The binder, a nanobody, covers a patch of helix, strand and loop on a dodecin domain-containing protein from the PVC group. All structures and binding effects described here are computed, and none has been measured.

Target: MSASQEKKNQNHFEHSDIIRIIGHSHKSFDDAVEMAIKQLTSPQPGHDHHPNRKLVAFKIVEMGGALEHDPQQKNCDIIHFSVTMDIEARHVHSS

Starting binder: EVQLVESGGGLVQAGGSLRLSCVASGITISGDELAWYRQPPGNERDWVATIVGDKTFYADSVKGRFTVSRDNAKNTLYLQMNSLEPEDTATYYCWDQDNPIWGQGTLVTVSS

Computed backbone of the complex, before any changes:
């Protein structure tokens, strides 16, 4: 019996949320993904952190970018990367 | 200590304008990818605008009304907001992609 079949029955005892977020970068898709995660985890003065929220996985929903191209030139540059992600977060119970 | 400090928020009538500032200290923002985000009451933080080099990018909901800019000599990022709508009501945050921390934000309230 494979563990994947038992996981298909869904564990209804877990508290999971999906956070939709867009990462942005002028460098790469990899950086855009990292920055999307850092938007949620970076310190913010005067605000409570989310100590009860554990980020566990992500899925890419959409990838896109902006181009700079002068039709008189042979080069076409990618100047912006965007990635829409769904991040799975689980509620961590405090004791 | 690295800090981003937003200012310029306030109460404004629909159709009005505001200019937000974000002053960085402890880092130099020249050459960085910089952005504005906003968090409407009771909602998640949304991307508004990005500036990198001479290039700017905007969320569809603000195109044509908002302009992002920077003054490297003052180590400051700006957001000029024109034709404000009640839906623009939010706390506005600046973000340095190359030194990813959040400021405390500045509240913009747009009344009818």

Numbering runs sequentially along each chain, not by an antibody scheme. Each step mutates the current lead, initially the starting binder. Mutated residues are the binder's, and the partners they touch are the target's.

Q: In CDR3, W95 rests against the target's K38, Q39 and S42, while P100 touches K38 and hydrogen-bonds through its backbone to S42. Would W95F/P100L be predicted to bind less well than the current lead?

A: Yes, far less well, with no reliable binding mode. The smaller ring may cover the helix poorly, or losing proline may loosen the loop.

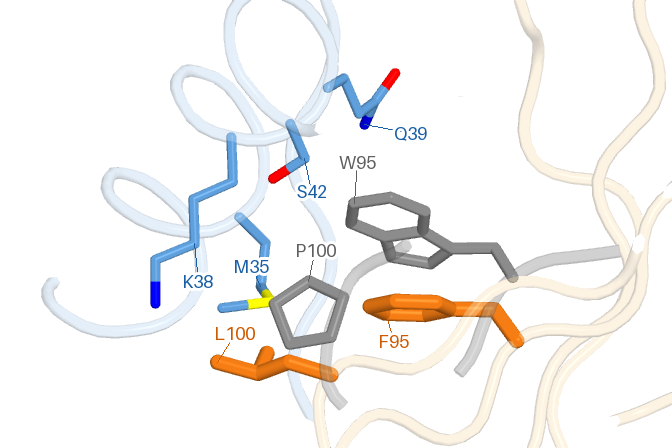
W95F/P100L near target K38, Q39 and S42, with old side chains gray, new ones orange and target residues blue. These views use one predicted model apiece and draw its polar contacts as dashes; the discussion ignores those that don't recur across predictions.

Q: F57 in CDR2 lies against the target's I79 and H80, and I101 in CDR3 grazes S42 and P43. Is F57T/I101N a stronger predicted binder?

A: Yes, stronger, and it becomes the current lead. T57 keeps the packing and adds a hydrogen bond to H80, which phenylalanine's ring cannot make. That plausibly outweighs the loss of binder P100's bond to S42. N101 only brushes P43.

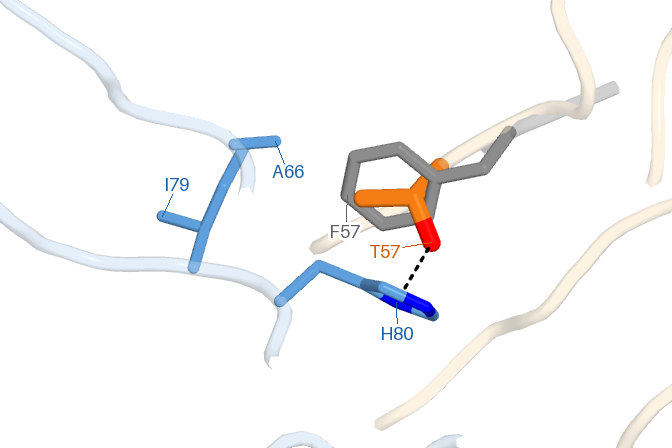
F57T beside target I79 and H80.

Q: E33 in CDR1 contacts the target's S25 and hydrogen-bonds to H26's backbone and side chain, despite the nearby like charge of D31. T56 skims I79, and D98 forms a salt bridge with K27. Does E33R/T56D/D98N weaken or strengthen the modelled association?

A: It weakens it greatly, leaving the placement uncertain. Arginine cannot accept glutamate's hydrogen bonds, and asparagine cannot form the salt bridge. Either could matter.

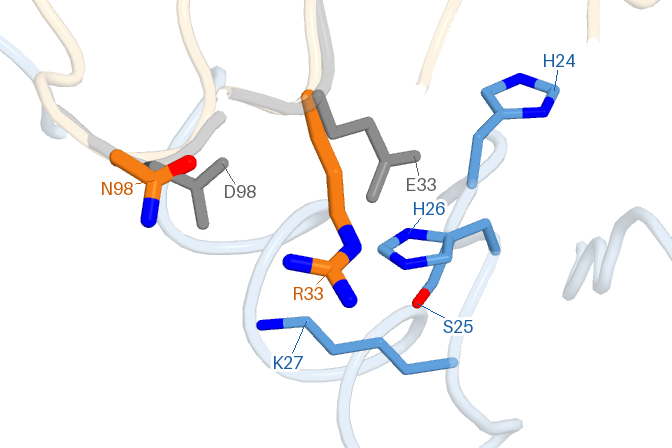
E33R and D98N, overlaid on the earlier design's pose, near target H26 and K27.

Q: E33 holds the target's H26, and T50 in CDR2 just reaches H80. Where do the predictions sort E33Q/T50V: stronger binder, weaker binder or no change?

A: Much weaker binder, with no dependable pose. Both mutations roughly preserve shape, suggesting that the acid's charge or the threonine's hydroxyl matters.

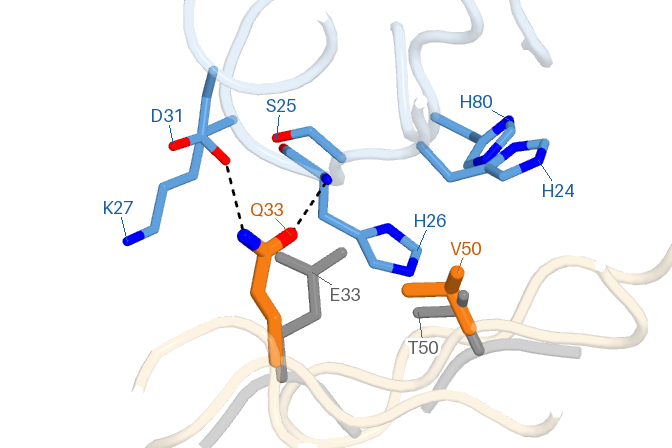
E33Q/T50V near target H26 and H80.

Q: E33 bonds to the target's H26, T56 grazes I79, and W95 covers K38, Q39 and S42. I need a binder predicted to be at least as good as the current lead. Does E33N/T56V/W95Y clear that bar?

A: No, it falls far short and finds no convincing fit. Shortening residue 33 and shrinking the ring at 95 may disturb both ends of the interface.

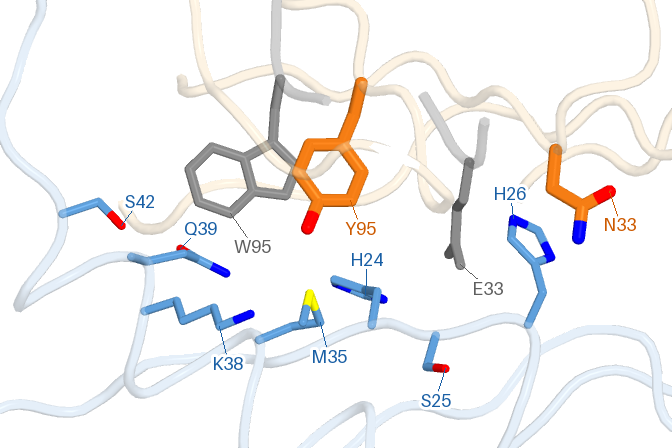
E33N and W95Y near target H26, K38 and Q39.

Q: E33 engages the target's H26, and T57 engages I79 and H80. Q97 in CDR3 touches M35 and hydrogen-bonds to D31 and the H24 backbone. Weaker or stronger in prediction: the binder with E33N/T57Y/Q97I?

A: Far weaker, without a trustworthy pose. Isoleucine cannot replace glutamine's hydrogen bonds, though either accompanying mutation could also be responsible.

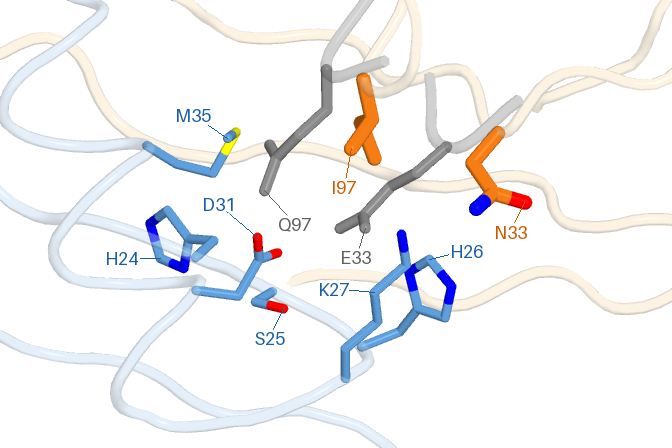
E33N and Q97I near target H24, H26, D31 and M35.

Q: V52 in CDR2 leans on the target's H26, T57 bonds to H80, and Q97 bonds to H24 and D31. Would V52T/T57F/Q97N be expected to bind less well than the current lead?

A: Yes, less well. T52 only skims H26 and H80, while F57 meets A66 and H80 without a hydrogen bond. N97 keeps H24 and M35 but loses D31, and binder E33 shifts toward H24 and H80. With so much moving, no single cause stands out.

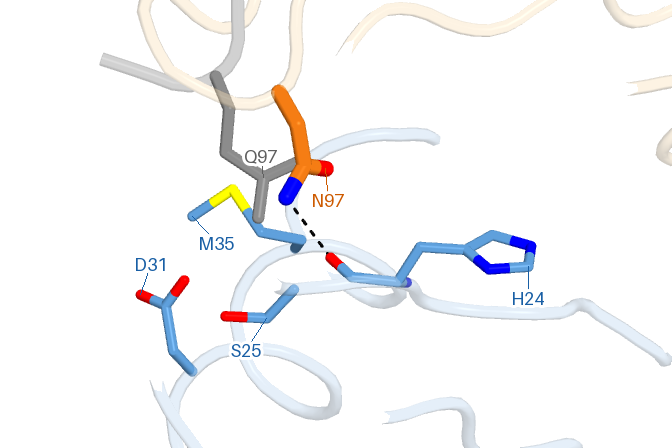
Q97N near target H24, D31 and M35.

Q: G53 has no lasting target contact, T57 bonds to the target's H80, and N101 brushes P43. Is G53D/T57F/N101I a stronger binder as modelled?

A: No, weaker. This is the starting binder plus D53, which makes no steady contact either. Binder P100 regains its bond to S42, but F57 packs only against I79, so losing H80 is a likely cost.

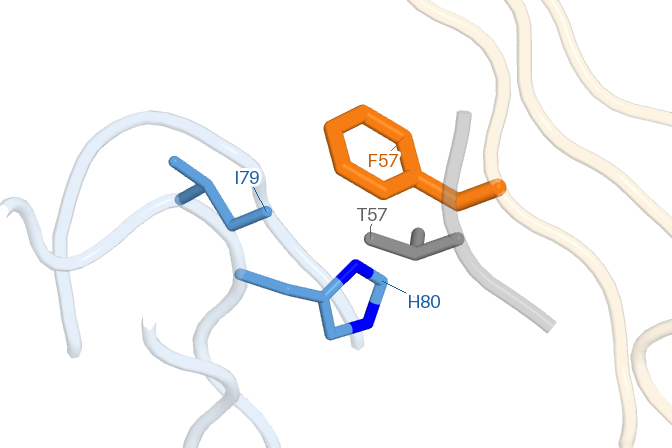
T57F beside target I79 and H80.

Q: T57 contacts the target's I79 and H80, whereas N99 has no steady partner. Does T57F/N99S weaken or strengthen the computed association?

A: It weakens it. F57 sits against H26 and I79, without the bond to H80. Since S99 also stays out of contact, this points toward threonine's hydroxyl being useful at 57, although an effect on CDR3 shape remains possible.

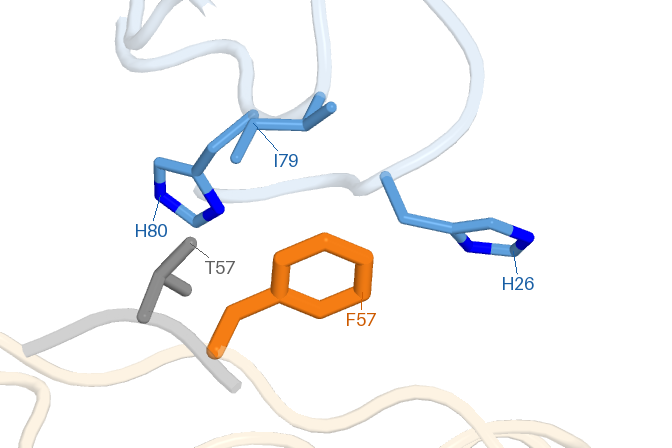
T57F among target H26, I79 and H80.

Q: E33 bonds to the target's H26, D98 pairs with K27, and N101 grazes P43. Which predicted bin takes E33L/D98T/N101V: stronger, weaker or unchanged?

A: Much weaker, with no well-defined complex. Removing both acids probably leaves the polar H26–K27 loop without suitable partners.

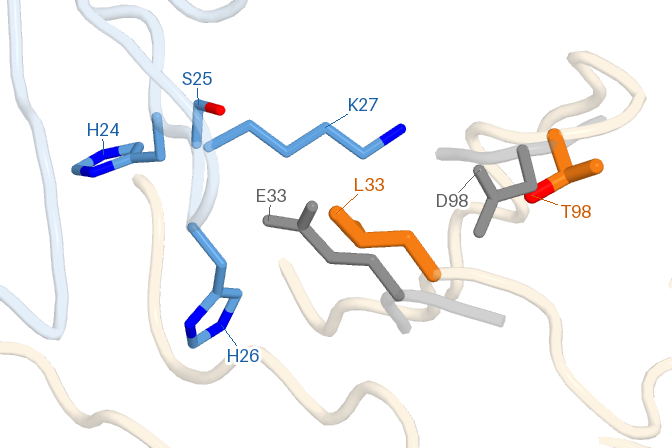
E33L and D98T near target H26 and K27.

Q: K55 in CDR2 forms a salt bridge with the target's E68 and lies along I79, while N101 just reaches P43. Does K55A/N101L at least match the current lead's predicted binding?

A: No, it falls short. Neither new residue keeps a steady contact. Alanine lacks both lysine's charge and its long carbon chain, the likeliest explanation.

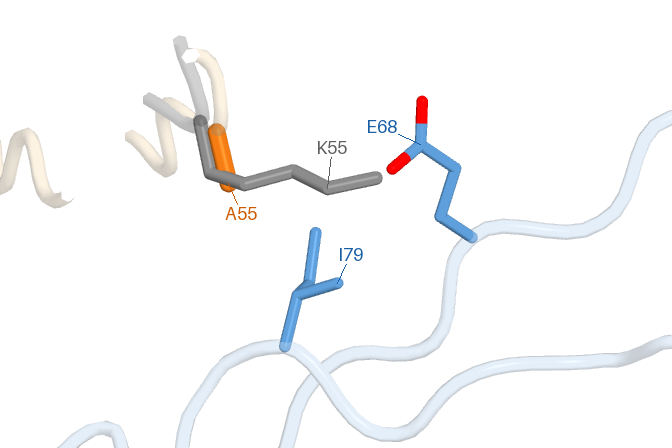
K55A near target E68 and I79.

Q: E33 and V52 both contact the target's H26, and T50 skims H80. Weaker or stronger as computed: the binder with E33D/T50I/V52R?

A: Far weaker, and its position is unresolved. Aspartate keeps the charge but may not reach H26, while the larger residues at 50 and 52 may crowd the histidines.

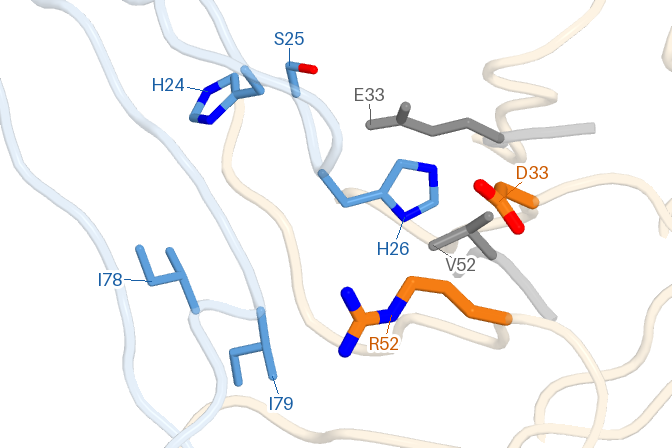
E33D and V52R near target H24, H26 and I79.

Q: T50 lightly touches the target's H80, and Q97 contacts H24, D31 and M35. Would T50S/Q97N be predicted to bind less well than the current lead?

A: No, it would bind better, and both mutations are carried forward. S50 still grazes H80. N97 keeps the H24 backbone bond and M35 contact but gives up D31, and binder W102 gains packing against P43. Shorter side chains may let the surfaces settle together, though the contacts offer no clear explanation.

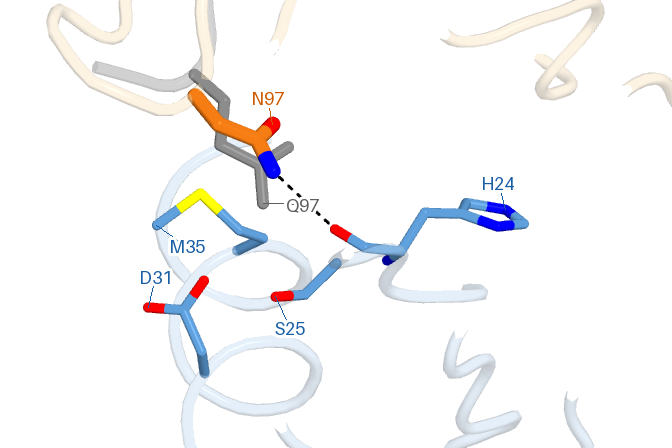
Q97N beside target H24, D31 and M35.

Q: E33 bonds to the target's H26, D98 pairs with K27, and P100 rests on K38. Is E33M/D98E/P100D expected to be a stronger binder?

A: No, far weaker, with no credible pose. Although 98 stays acidic, methionine cannot reproduce E33's hydrogen bonding, and replacing proline may relax CDR3.

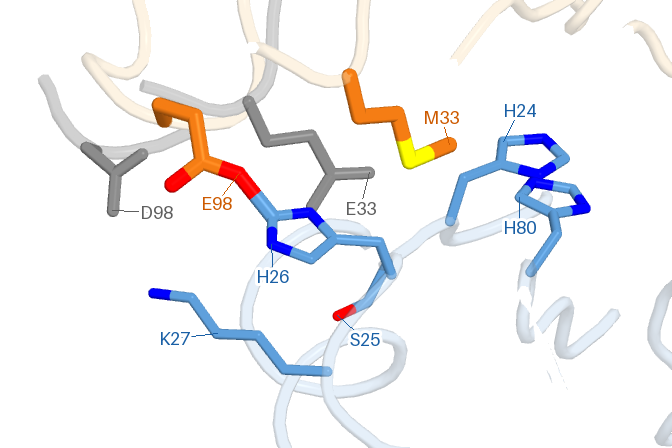
E33M and D98E near target H26 and K27.

Q: K55 contacts the target's E68 and I79, N97 bonds to H24 and touches M35, and N101 skims S42 and P43. Does K55H/N97L/N101Q weaken or strengthen the predicted association?

A: It weakens it greatly, and no pose is reliable. Leucine cannot supply the bond to H24, and the shorter, mostly neutral histidine is probably a poor substitute for lysine.

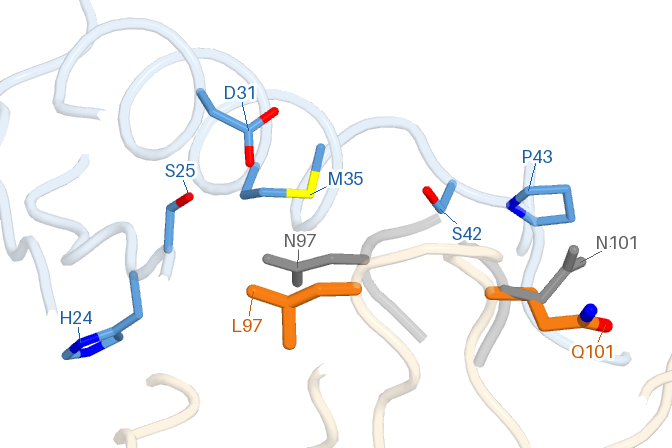
N97L and N101Q near target H24, M35, S42 and P43.

Q: E33 holds the target's H26, T56 grazes I79, and T57 bonds to H80. Does modelling class E33Q/T56L/T57Y as stronger, weaker or unchanged?

A: Much weaker. Q33 keeps only the backbone hydrogen bond to H26, Y57 packs against H26 and I79 instead of bonding to H80, and L56 has no steady partner. Binder D32 gains a salt bridge to K27, and binder W47 and S50 reach H26, but the K55–E68 and N97–H24 links disappear. The binder seems to shift into a poorer fit.

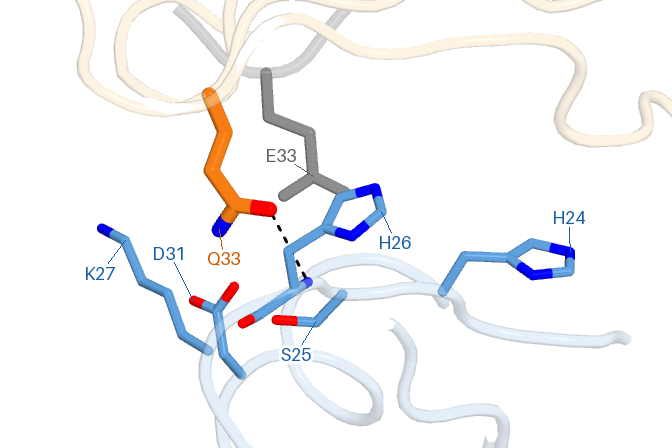
E33Q near target H26 and K27.

Q: V52 lies against the target's H26, T56 brushes I79, and N101 brushes S42 and P43. Does V52T/T56E/N101V clear the bar of the current lead's predicted binding?

A: Yes, and surpasses it, becoming the current lead. T52 keeps valine's shape while adding a hydrogen bond to H26. Binder S50, K55 and T57 also engage H26, perhaps offsetting the loss of E33's bond to its side chain and K55's salt bridge. E56 has no steady contact, and V101 remains peripheral. V52T and Q97N earlier fared worse alongside T57F, so their value may depend on their neighbours.

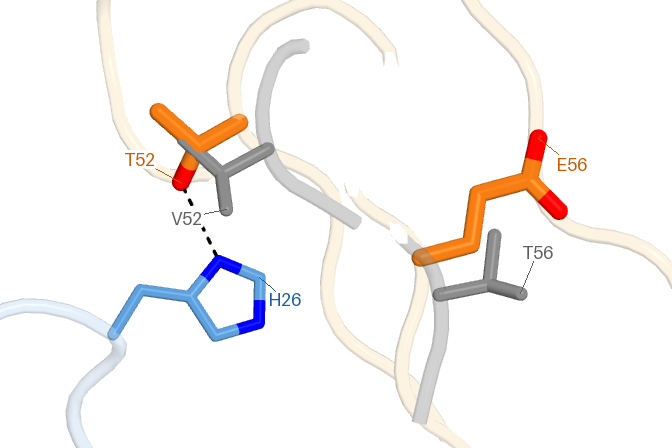
V52T and T56E with target H26.

This design is the overall best, with a confidently modelled interface and far better predicted binding than the start. It carries T50S/V52T/T56E/F57T/Q97N/I101V.

Final binder: EVQLVESGGGLVQAGGSLRLSCVASGITISGDELAWYRQPPGNERDWVASITGDKETYADSVKGRFTVSRDNAKNTLYLQMNSLEPEDTATYYCWDNDNPVWGQGTLVTVSS

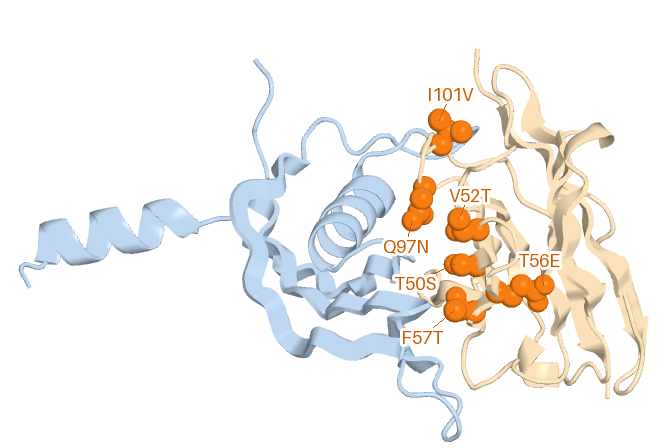
The final complex, target pale blue and binder pale orange, with side chains that differ from the start as orange spheres.

The predictions favor small hydroxyl-bearing residues around the target's H26 and H80: serine at binder position 50 and threonine at 52 and 57. They also favor glutamate at 33 for the H26 backbone, lysine at 55 along I79, an amide at 97 for the H24 backbone, and aspartate at 98 opposite K27. Binder W95, P100 and W102 cover the target's K38–Q44 stretch, supported by the unmutated framework residues Y37 and R45, while W47 meets H24 and H80.

The predictions disfavor replacing E33 or D98, shrinking W95, removing P100, and placing aromatic rings at 57 or purely hydrophobic side chains at 97. Every such variant scores below its lead, but each carries several mutations, so these preferences remain inferences.